User: How does a binder grip a surface where basic and acidic side chains surround a few hydrophobic ones? The target is a RelE/StbE family mRNA interferase toxin from Desulfuromonadia, and the binder is an 88-residue miniprotein.

Target: MAWKVEISNIAERQIRKLDRPIQKRILDWLDDRIDGCKDPRHFGEPLKGDRAGLWRYRIGPYRILCELQDGRLVVLALNVGHRREIYSRKIKK

Starting binder: SLSRLLEFLEEVKRMNIRTEEDIDRAVKRAARILVEEGLAYSDEANEIVWAIVDIIAKKAGVKDPSEVYFKHRRFLRKARREARERAQ

Predicted complex (target, then binder):
């Protein structure tokens, strides 16, 4: 069973604010590693506390916070940002 | 081989790209080359694809090249998966 990457409107806006090389790294990583994969959990870590139930991917100093929707086989990217900024905000769906 | 993709990068610099239909056509040509040449994800192929997208956006007057990428990445993504399958 192959999973598909979807990117929320909020995550898209966050990616578009990053420098172009960083946008490329993040998007290429998602489309290469996660889109079409059999196990998206293999590449990331579950979050705890207020963010329990979400998953995180690391790309250099950047983080991608995701919802893994098993019923649809979708990895939904909810937030993208630098590690120092992404945890200082509430996650929005 | 990367040579066809590099040739298209040079060709896109000379193309008249103004409308959404022009953008769509150019991106689909890049996608076709990826499939035909078996160009899956690699640092070199990715860099050339992004350069093509940037030039397309500039020619079409799109202020933010990422808009072109987000709108059309499904074609590029499908092409690279298909190319990967052919390499196996």
């Amino acid at each position: 069973m192959a999973w598909k990457v979807e990117i929320s409107n909020i995550a898209e806006r966050q990616i578009r604010k990053l420098d172009r090389p960083i946008q490329k790294r993040i998007l290429d990583w998602l489309d290469d590693r996660i889109d079409g994969c059999k196990d998206p959990r293999h590449f990331g870590e579950p979050l705890k506390g207020d963010r329990a139930g979400l998953w995180r991917y690391r790309i250099g100093p950047y983080r991608i916070l995701c919802e893994l929707q098993d019923g649809r086989l979708v990895v939904l990217a909810l937030n993208v940002g630098h590690r120092r900024e992404i945890y200082s905000r509430k996650i929005k769906k | 081989s990367l040579s066809r993709l590099l040739e298209f990068l040079e060709e896109v610099k000379r193309m008249n790209i103004r409308t959404e239909e022009d953008i769509d056509r150019a991106v689909k040509r890049a996608a076709r080359i990826l499939v035909e040449e078996g160009l899956a994800y690699s640092d070199e192929a990715n860099e050339i694809v992004w350069a093509i997208v940037d030039i397309i956006a500039k020619k079409a007057g799109v202020k933010d090249p990422s808009e072109v990428y987000f709108k059309h990445r499904r074609f590029l993504r499908k092409a690279r998966r298909e190319a990967r399958e052919r390499a196996q």

Model: It has to cover the target's Ile7, Ile15 and Leu27 while accommodating basic Arg16, Arg20 and Lys24 and acidic Asp28, Asp31, Asp32 and Asp35. Every structure and binding effect here is a computational prediction, not a measurement.

User: Call the best binder so far the template. The first step changes its arginine 73 to proline and arginine 84 to histidine, removing salt bridges to target Asp31 and Asp32. Is this variant worse at binding?

Model: Yes, predicted binding is worse, and no reliable pose emerges. Proline probably distorts the binder's fourth helix, though either substitution could contribute.

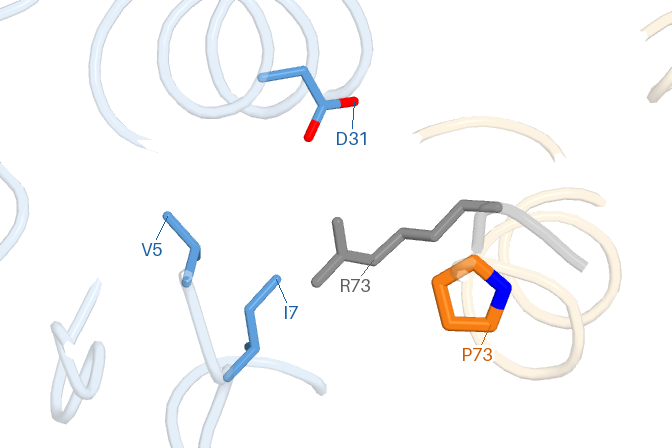
Arginine 73 to proline near target Val5, Ile7 and Asp31, with the old side chain gray, the new orange and target residues blue. Here and below, any dashes link polar atoms that lie close in one sampled model; the text counts only contacts that most of the models share.

User: Next come asparagine 46 to glutamate, aspartate 64 to glutamate, serine 66 to alanine and arginine 84 to leucine. On the target, these respectively lie against Asp28, pair with Arg16, graze Arg16 and Gln23, and pair with Asp32. Is association disrupted?

Model: Yes, severely in the prediction, which leaves the placement uncertain. Glutamate beside target Asp28 may be repelled, but its effect is not isolated.

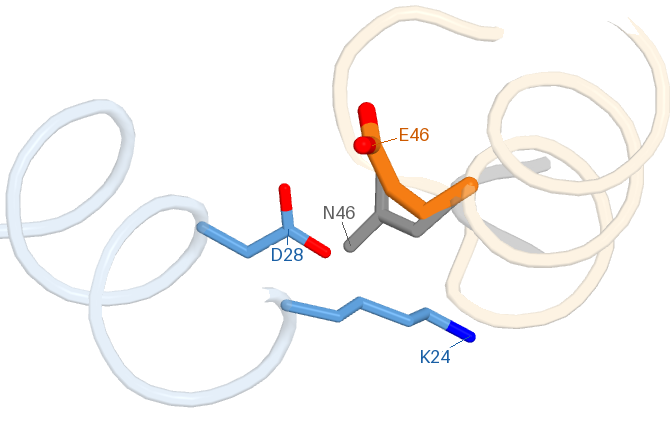
Asparagine 46 to glutamate, overlaid on the template pose near target Lys24 and Asp28.

User: Take glutamate 7 to arginine, glutamate 67 to tyrosine, phenylalanine 70 to methionine and arginine 84 to glutamate. Binder Glu7 has no steady partner, Glu67 and Arg84 pair with target Arg16 and Asp32, and Phe70 covers target Ile7, Glu12, Ile15, Arg16 and Leu27. What happens to binding?

Model: It probably improves greatly, and this becomes the template. Tyr67 rests on target Arg16, Met70 keeps the phenylalanine's partners except Ile15, and neither Arg7 nor Glu84 makes steady contact. Binder Arg73 additionally reaches target Asp35 and the Val5 backbone. A ring against arginine and a flexible methionine may fit better, but no single substitution can take the credit.

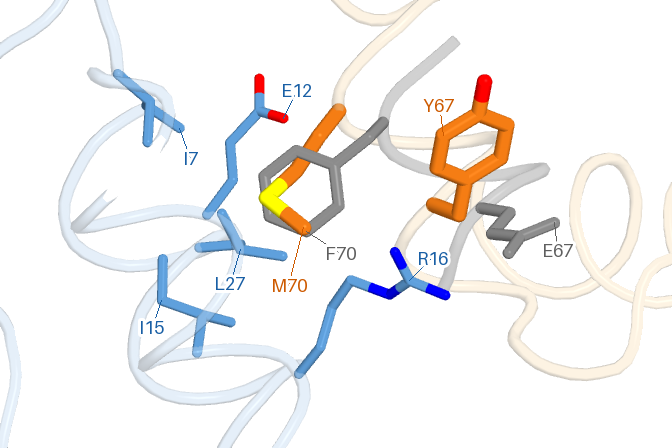
Phenylalanine 70 to methionine and glutamate 67 to tyrosine, with target Ile7, Glu12, Ile15, Arg16 and Leu27.

User: Binder Arg80 now pairs with target Asp32. Would arginine 80 to tyrosine be a step backward?

Model: Yes, predicted binding worsens sharply, with no dependable pose. A bulky neutral ring probably suits this acidic patch less than a flexible cation does.

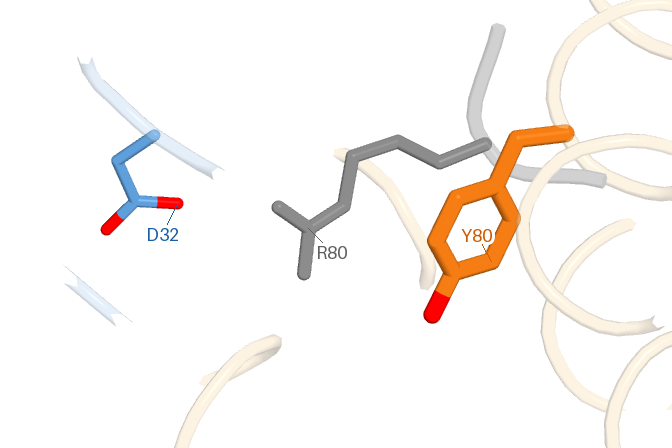
Arginine 80 to tyrosine, overlaid on the template pose near target Asp32.

User: Binder Trp50 lies across target Lys24 and Leu27 and hydrogen-bonds to Asp28. Does tryptophan 50 to tyrosine bind worse than the template?

Model: Yes, far worse by prediction, and its position is unresolved. The smaller ring probably cannot cover the target helix as the indole does.

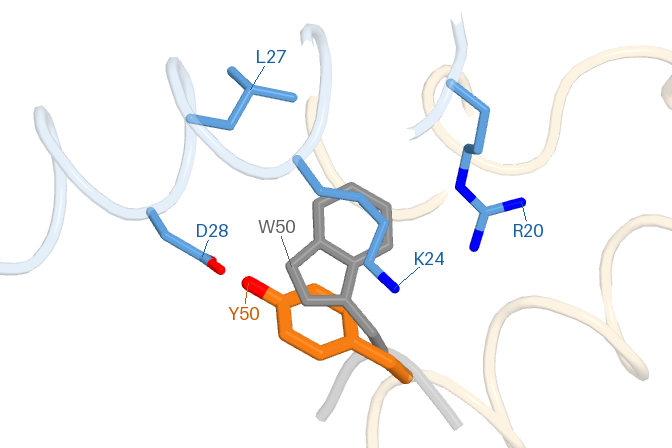
Tryptophan 50 to tyrosine, overlaid on the template pose near target Arg20, Lys24, Leu27 and Asp28.

User: Binder Lys71 has no lasting partner. Does lysine 71 to arginine disrupt association?

Model: Yes, the predicted disruption is large. Arg71 gains a salt bridge to target Glu12, but binder Asn46, Pro65 and Arg80 lose contact with target Asp28, Arg20 and Asp32. The new pairing may come at the expense of the wider fit.

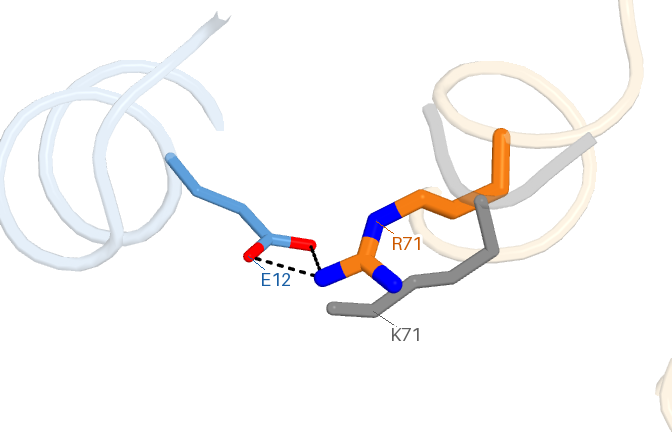
Lysine 71 to arginine, with target Glu12.

User: What happens with glutamate 10 to lysine, asparagine 46 to aspartate, glutamate 47 to lysine and alanine 79 to tyrosine? Asn46 touches target Asp28 and hydrogen-bonds to Asp32, Glu47 brushes target Lys24, and the others make no steady contact.

Model: Binding probably deteriorates greatly. Asp46 pairs with target Lys24, while the other new residues find no steady partner. The binder shifts and its Trp50 leaves target Lys24, Leu27 and Asp28. The altered charges may pull it out of register.

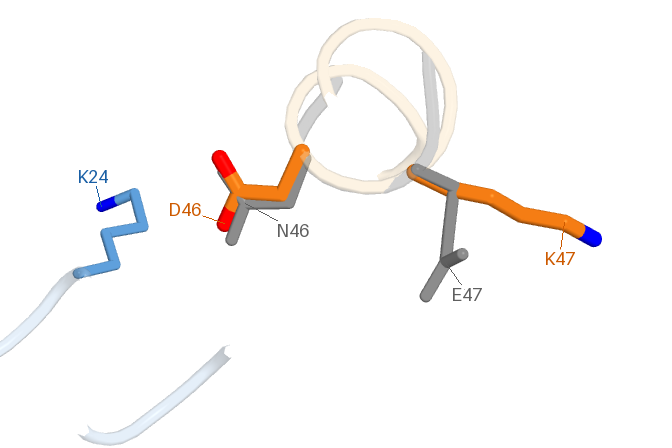
Asparagine 46 to aspartate and glutamate 47 to lysine near target Lys24, with the template overlaid on the new pose.

User: Consider aspartate 54 to glutamate, serine 66 to valine, tyrosine 67 to glutamate and arginine 73 to serine. On the target, Asp54 pairs with Arg20, Ser66 hydrogen-bonds to Gln23, Tyr67 rests on Arg16, and Arg73 links Val5, Asp31 and Asp35. Is this a step backward?

Model: Yes, a large one in the prediction, without a credible pose. Serine lacks arginine's reach and charge, and valine has no hydroxyl, so several losses may add up.

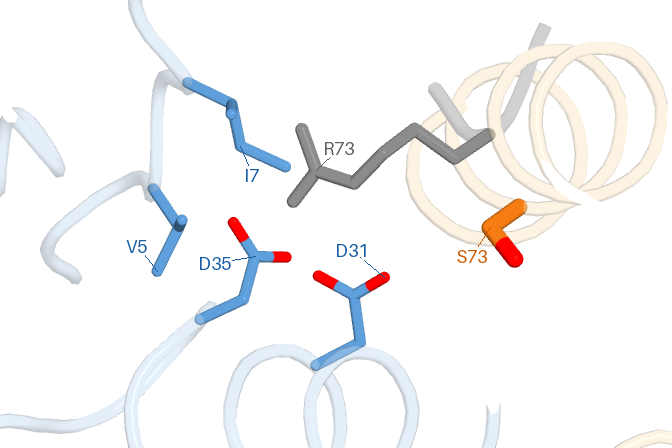
Arginine 73 to serine, overlaid on the template pose near target Val5, Ile7, Asp31 and Asp35.

User: Is asparagine 46 to glutamine alone worse than the template, where Asn46 meets target Asp28 and Asp32?

Model: Yes, much worse as modelled, with no trustworthy placement. The amide remains, so the extra length is the likely problem.

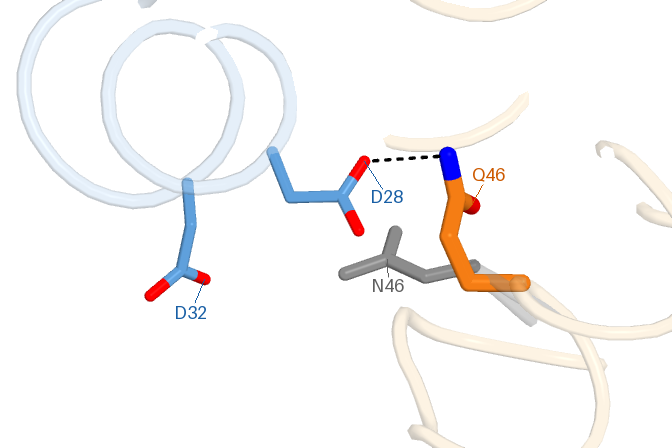
Asparagine 46 to glutamine, with target Asp28 and Asp32.

User: Do methionine 70 to phenylalanine and arginine 77 to leucine disrupt association? Met70 covers target Ile7, Glu12, Arg16 and Leu27, while Arg77 touches target Asp31 and pairs with Asp32.

Model: Yes, association is predicted to suffer badly. Phe70 adds target Ile15, but Leu77 lies against target Asp31 and Asp35 with no charge to offer. That mismatch is plausible as a cause, although the ring could also matter.

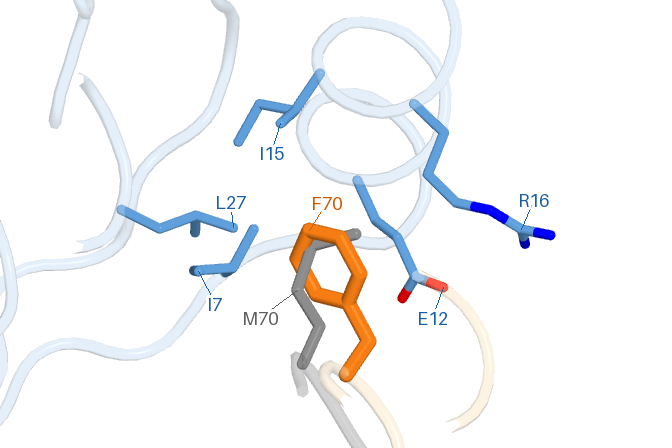
Methionine 70 to phenylalanine, with target Ile7, Glu12, Ile15, Arg16 and Leu27.

User: What happens when asparagine 46 to aspartate, glutamate 47 to lysine and methionine 70 to phenylalanine join arginine 77 to methionine, starting from those same template contacts?

Model: Binding probably deteriorates. In a shifted pose, Asp46 pairs with target Lys24, Phe70 misses target Arg16, and Met77 touches target Asp28. Binder Trp50 again loses target Leu27 and Asp28, which suggests the shared substitutions at 46 and 47 may displace it.

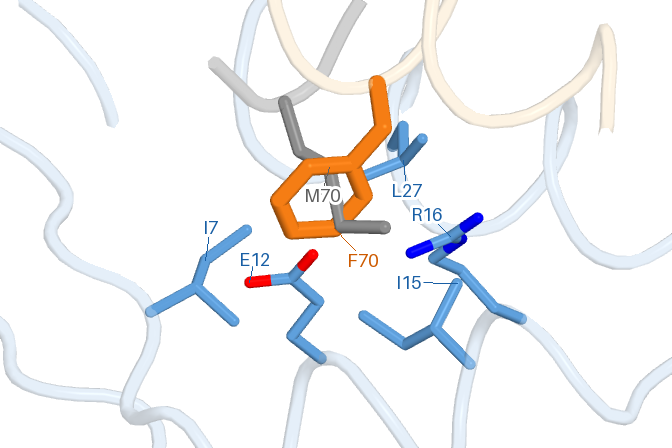
Methionine 70 to phenylalanine in this variant, with target Ile7, Glu12, Ile15, Arg16 and Leu27.

User: Binder Tyr69 rests on target Leu27 and hydrogen-bonds to Asp31, next to Met70 on the hydrophobic patch. Would tyrosine 69 to leucine with methionine 70 to phenylalanine be a step backward?

Model: Yes, computed binding falls steeply and no pose is convincing. Leucine gives up both ring and hydroxyl, which may matter, but its neighbor changes too.

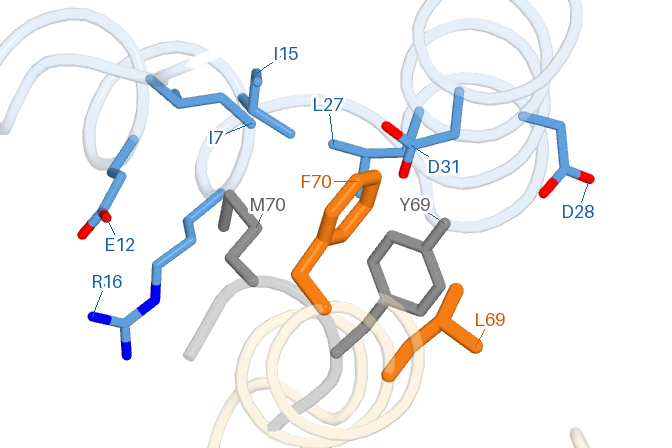
Tyrosine 69 to leucine and methionine 70 to phenylalanine, overlaid on the template pose near target Ile7, Leu27 and Asp31.

User: Binder Pro65 sits against target Arg20. Is proline 65 to glutamine worse at binding?

Model: Yes, far worse in the prediction, with an uncertain pose. Proline's rigid ring may both shape the start of the fourth helix and provide a compact contact.

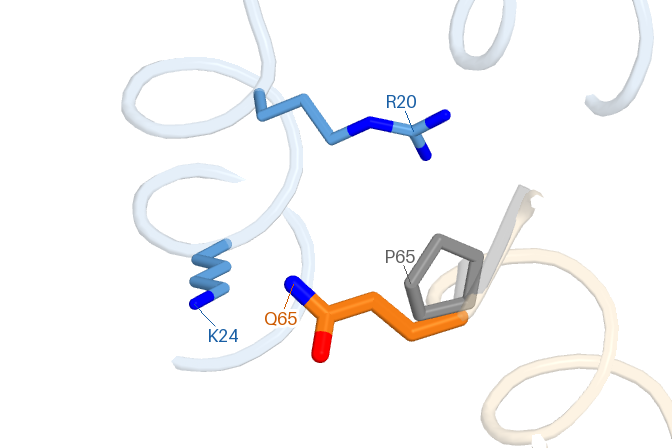
Proline 65 to glutamine, with target Arg20 and Lys24.

User: Does tyrosine 69 to phenylalanine alone disrupt association, given Tyr69's contacts with target Leu27 and Asp31?

Model: Yes, predicted association weakens. Phe69 touches target Lys24 and Leu27, and the binder slides, its Asn46 trading target Asp28 and Asp32 for Lys24. The hydroxyl's bond to Asp31 probably helps hold this template in register.

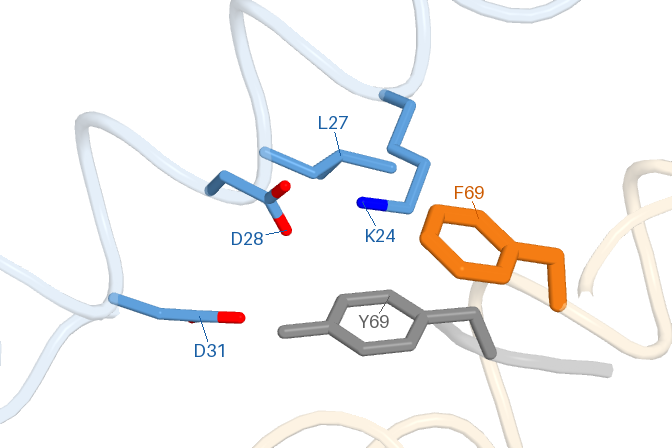
Tyrosine 69 to phenylalanine, with target Lys24, Leu27, Asp28 and Asp31.

User: What happens with glutamate 47 to aspartate, tryptophan 50 to phenylalanine, aspartate 64 to threonine and arginine 73 to tyrosine? On the target, these respectively graze Lys24, span Lys24, Leu27 and Asp28, pair with Arg16, and link Val5, Asp31 and Asp35.

Model: Binding probably deteriorates drastically, and no clear pose remains. Shrinking the indole and removing complementary charges could each contribute.

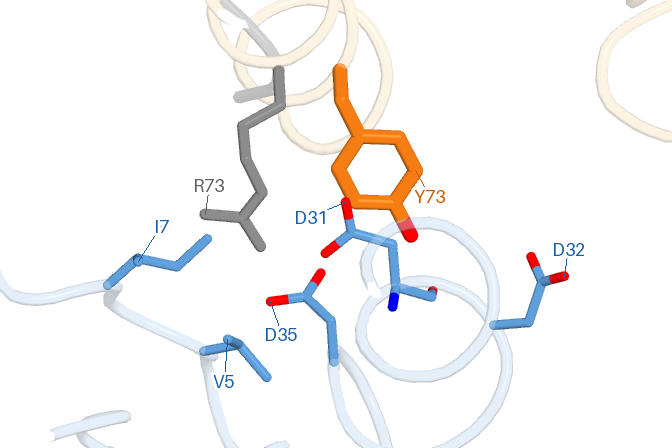
Arginine 73 to tyrosine, overlaid on the template pose near target Val5, Ile7, Asp31, Asp32 and Asp35.

User: Neither Tyr41 nor Arg74 in the template touches the target steadily. Would tyrosine 41 to phenylalanine with arginine 74 to glutamine be a step backward?

Model: No, it is a predicted step forward and becomes the template. Phe41 makes no steady contact, while Gln74 hydrogen-bonds to target Asp35 and the Val5 backbone. Binder Arg77 switches from target Asp32 to Asp35, and Arg80 also releases Asp32, so that pairing is dispensable here. The amide may secure the target's strand edge, though its effect is not isolated.

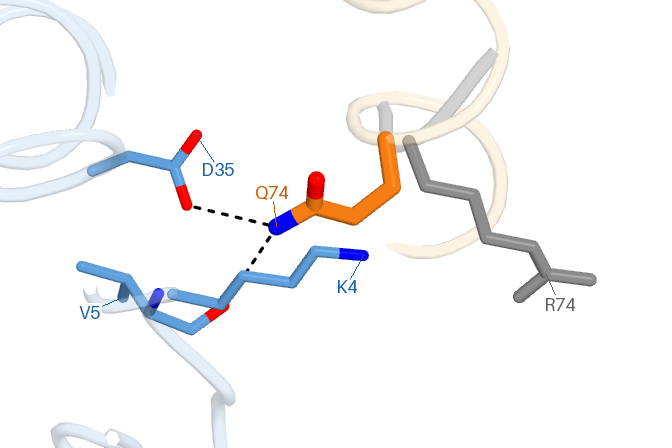
Arginine 74 to glutamine, with target Lys4, Val5 and Asp35.

User: Valine 27 to alanine alters a residue in the binder's second helix with no steady target contact. Is it worse than the template?

Model: No, it is predicted to bind better and is carried forward. Ala27 also stays off the target, but the pose shifts. Binder Phe41 now lies on target Asp28 and Asp31, and its backbone hydrogen-bonds to Lys24. Binder Asp43 leaves the like-charged target Asp32, though Asn46 and Glu47 lose polar contacts. The effect seems indirect, perhaps through repacking within the binder.

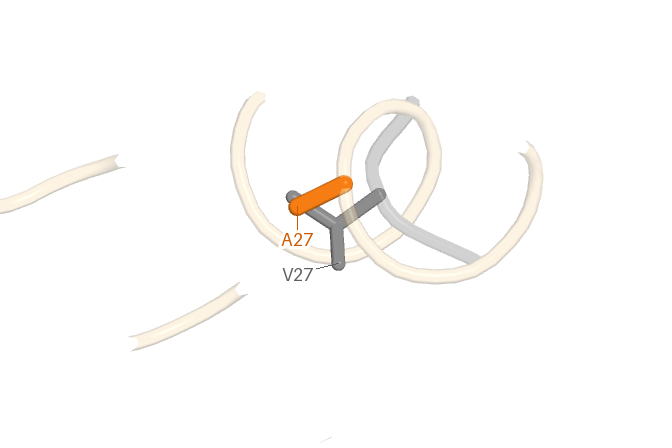
Valine 27 to alanine, with the previous template overlaid on the new pose and no target residue close enough to draw.

User: Binder Phe41 now covers target Asp28, Asp31 and Asp32, while Tyr69 only skims target Gln23, Lys24 and Leu27. Do phenylalanine 41 to glutamate and tyrosine 69 to glutamine disrupt association?

Model: Yes, strongly in the prediction, and the placement is unreliable. Glutamate is probably repelled by the aspartates, and losing the tyrosine may compound that.

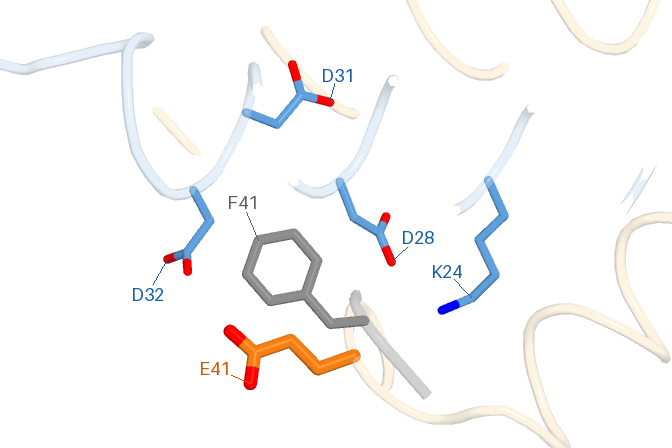
Phenylalanine 41 to glutamate, overlaid on the template pose near target Lys24, Asp28, Asp31 and Asp32.

User: What happens with phenylalanine 41 to leucine, at those same aspartates, plus serine 42 to threonine, where the serine just brushes target Lys24?

Model: Binding probably stays level, so the template stands. Leu41 loses the ring's packing but keeps the backbone bond to target Lys24, which Thr42 still only brushes. The backbone bond may matter more than the ring.

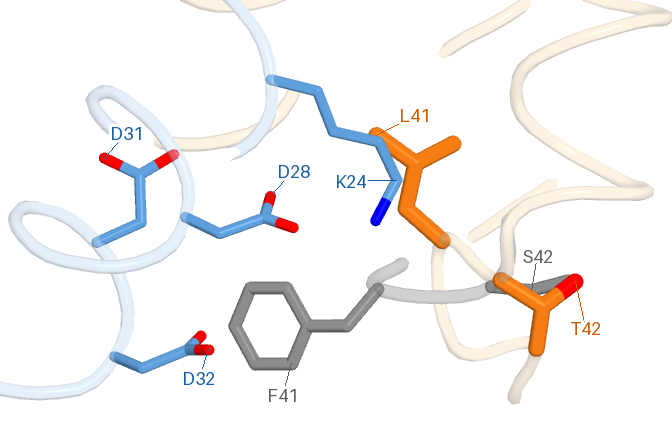
Phenylalanine 41 to leucine and serine 42 to threonine, with target Lys24, Asp28, Asp31 and Asp32.

User: Which design comes out best overall?

Model: The template that gains Ala27, which also carries Arg7, Phe41, Tyr67, Met70, Gln74 and Glu84. It is predicted to bind far better than the start, with a confidently modelled interface.

Final binder: SLSRLLRFLEEVKRMNIRTEEDIDRAAKRAARILVEEGLAFSDEANEIVWAIVDIIAKKAGVKDPSYVYMKHRQFLRKARREAEERAQ

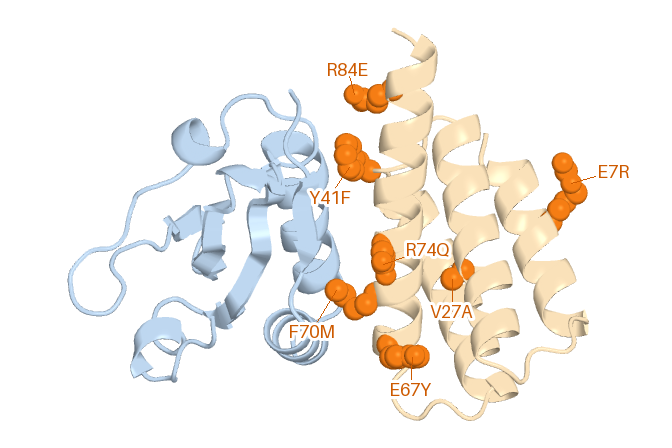
The final complex, with the target pale blue, the binder pale orange and side chains that differ from the start as orange spheres.

User: What does this target want from a binder?

Model: The predictions favor a nonpolar center flanked by matched charges. Binder Met70 covers target Ile15 and Leu27, Tyr67 rests on target Arg16, and the large Trp50 ring ends up against target Arg20 and Gln23, with Ser66 hydrogen-bonding to the latter. Binder Asp43, Asp54 and Asp64 pair with target Lys24, Arg20 and Arg16 respectively. Binder Arg73, Arg77, Arg80 and Arg81 face the acidic stretch from target Asp28 to Asp35. Position 41 accepts phenylalanine or leucine, and the small Ala27 helps from outside the interface.

The predictions disfavor shrinking Trp50, lengthening Asn46, replacing Pro65, putting tyrosine at 80 or arginine at 71 and, at least in the earlier pose, removing Tyr69's hydroxyl. Acids facing the target's aspartates and neutral replacements for Arg73 or Arg77 also look unfavorable, though that evidence comes only from combined substitutions.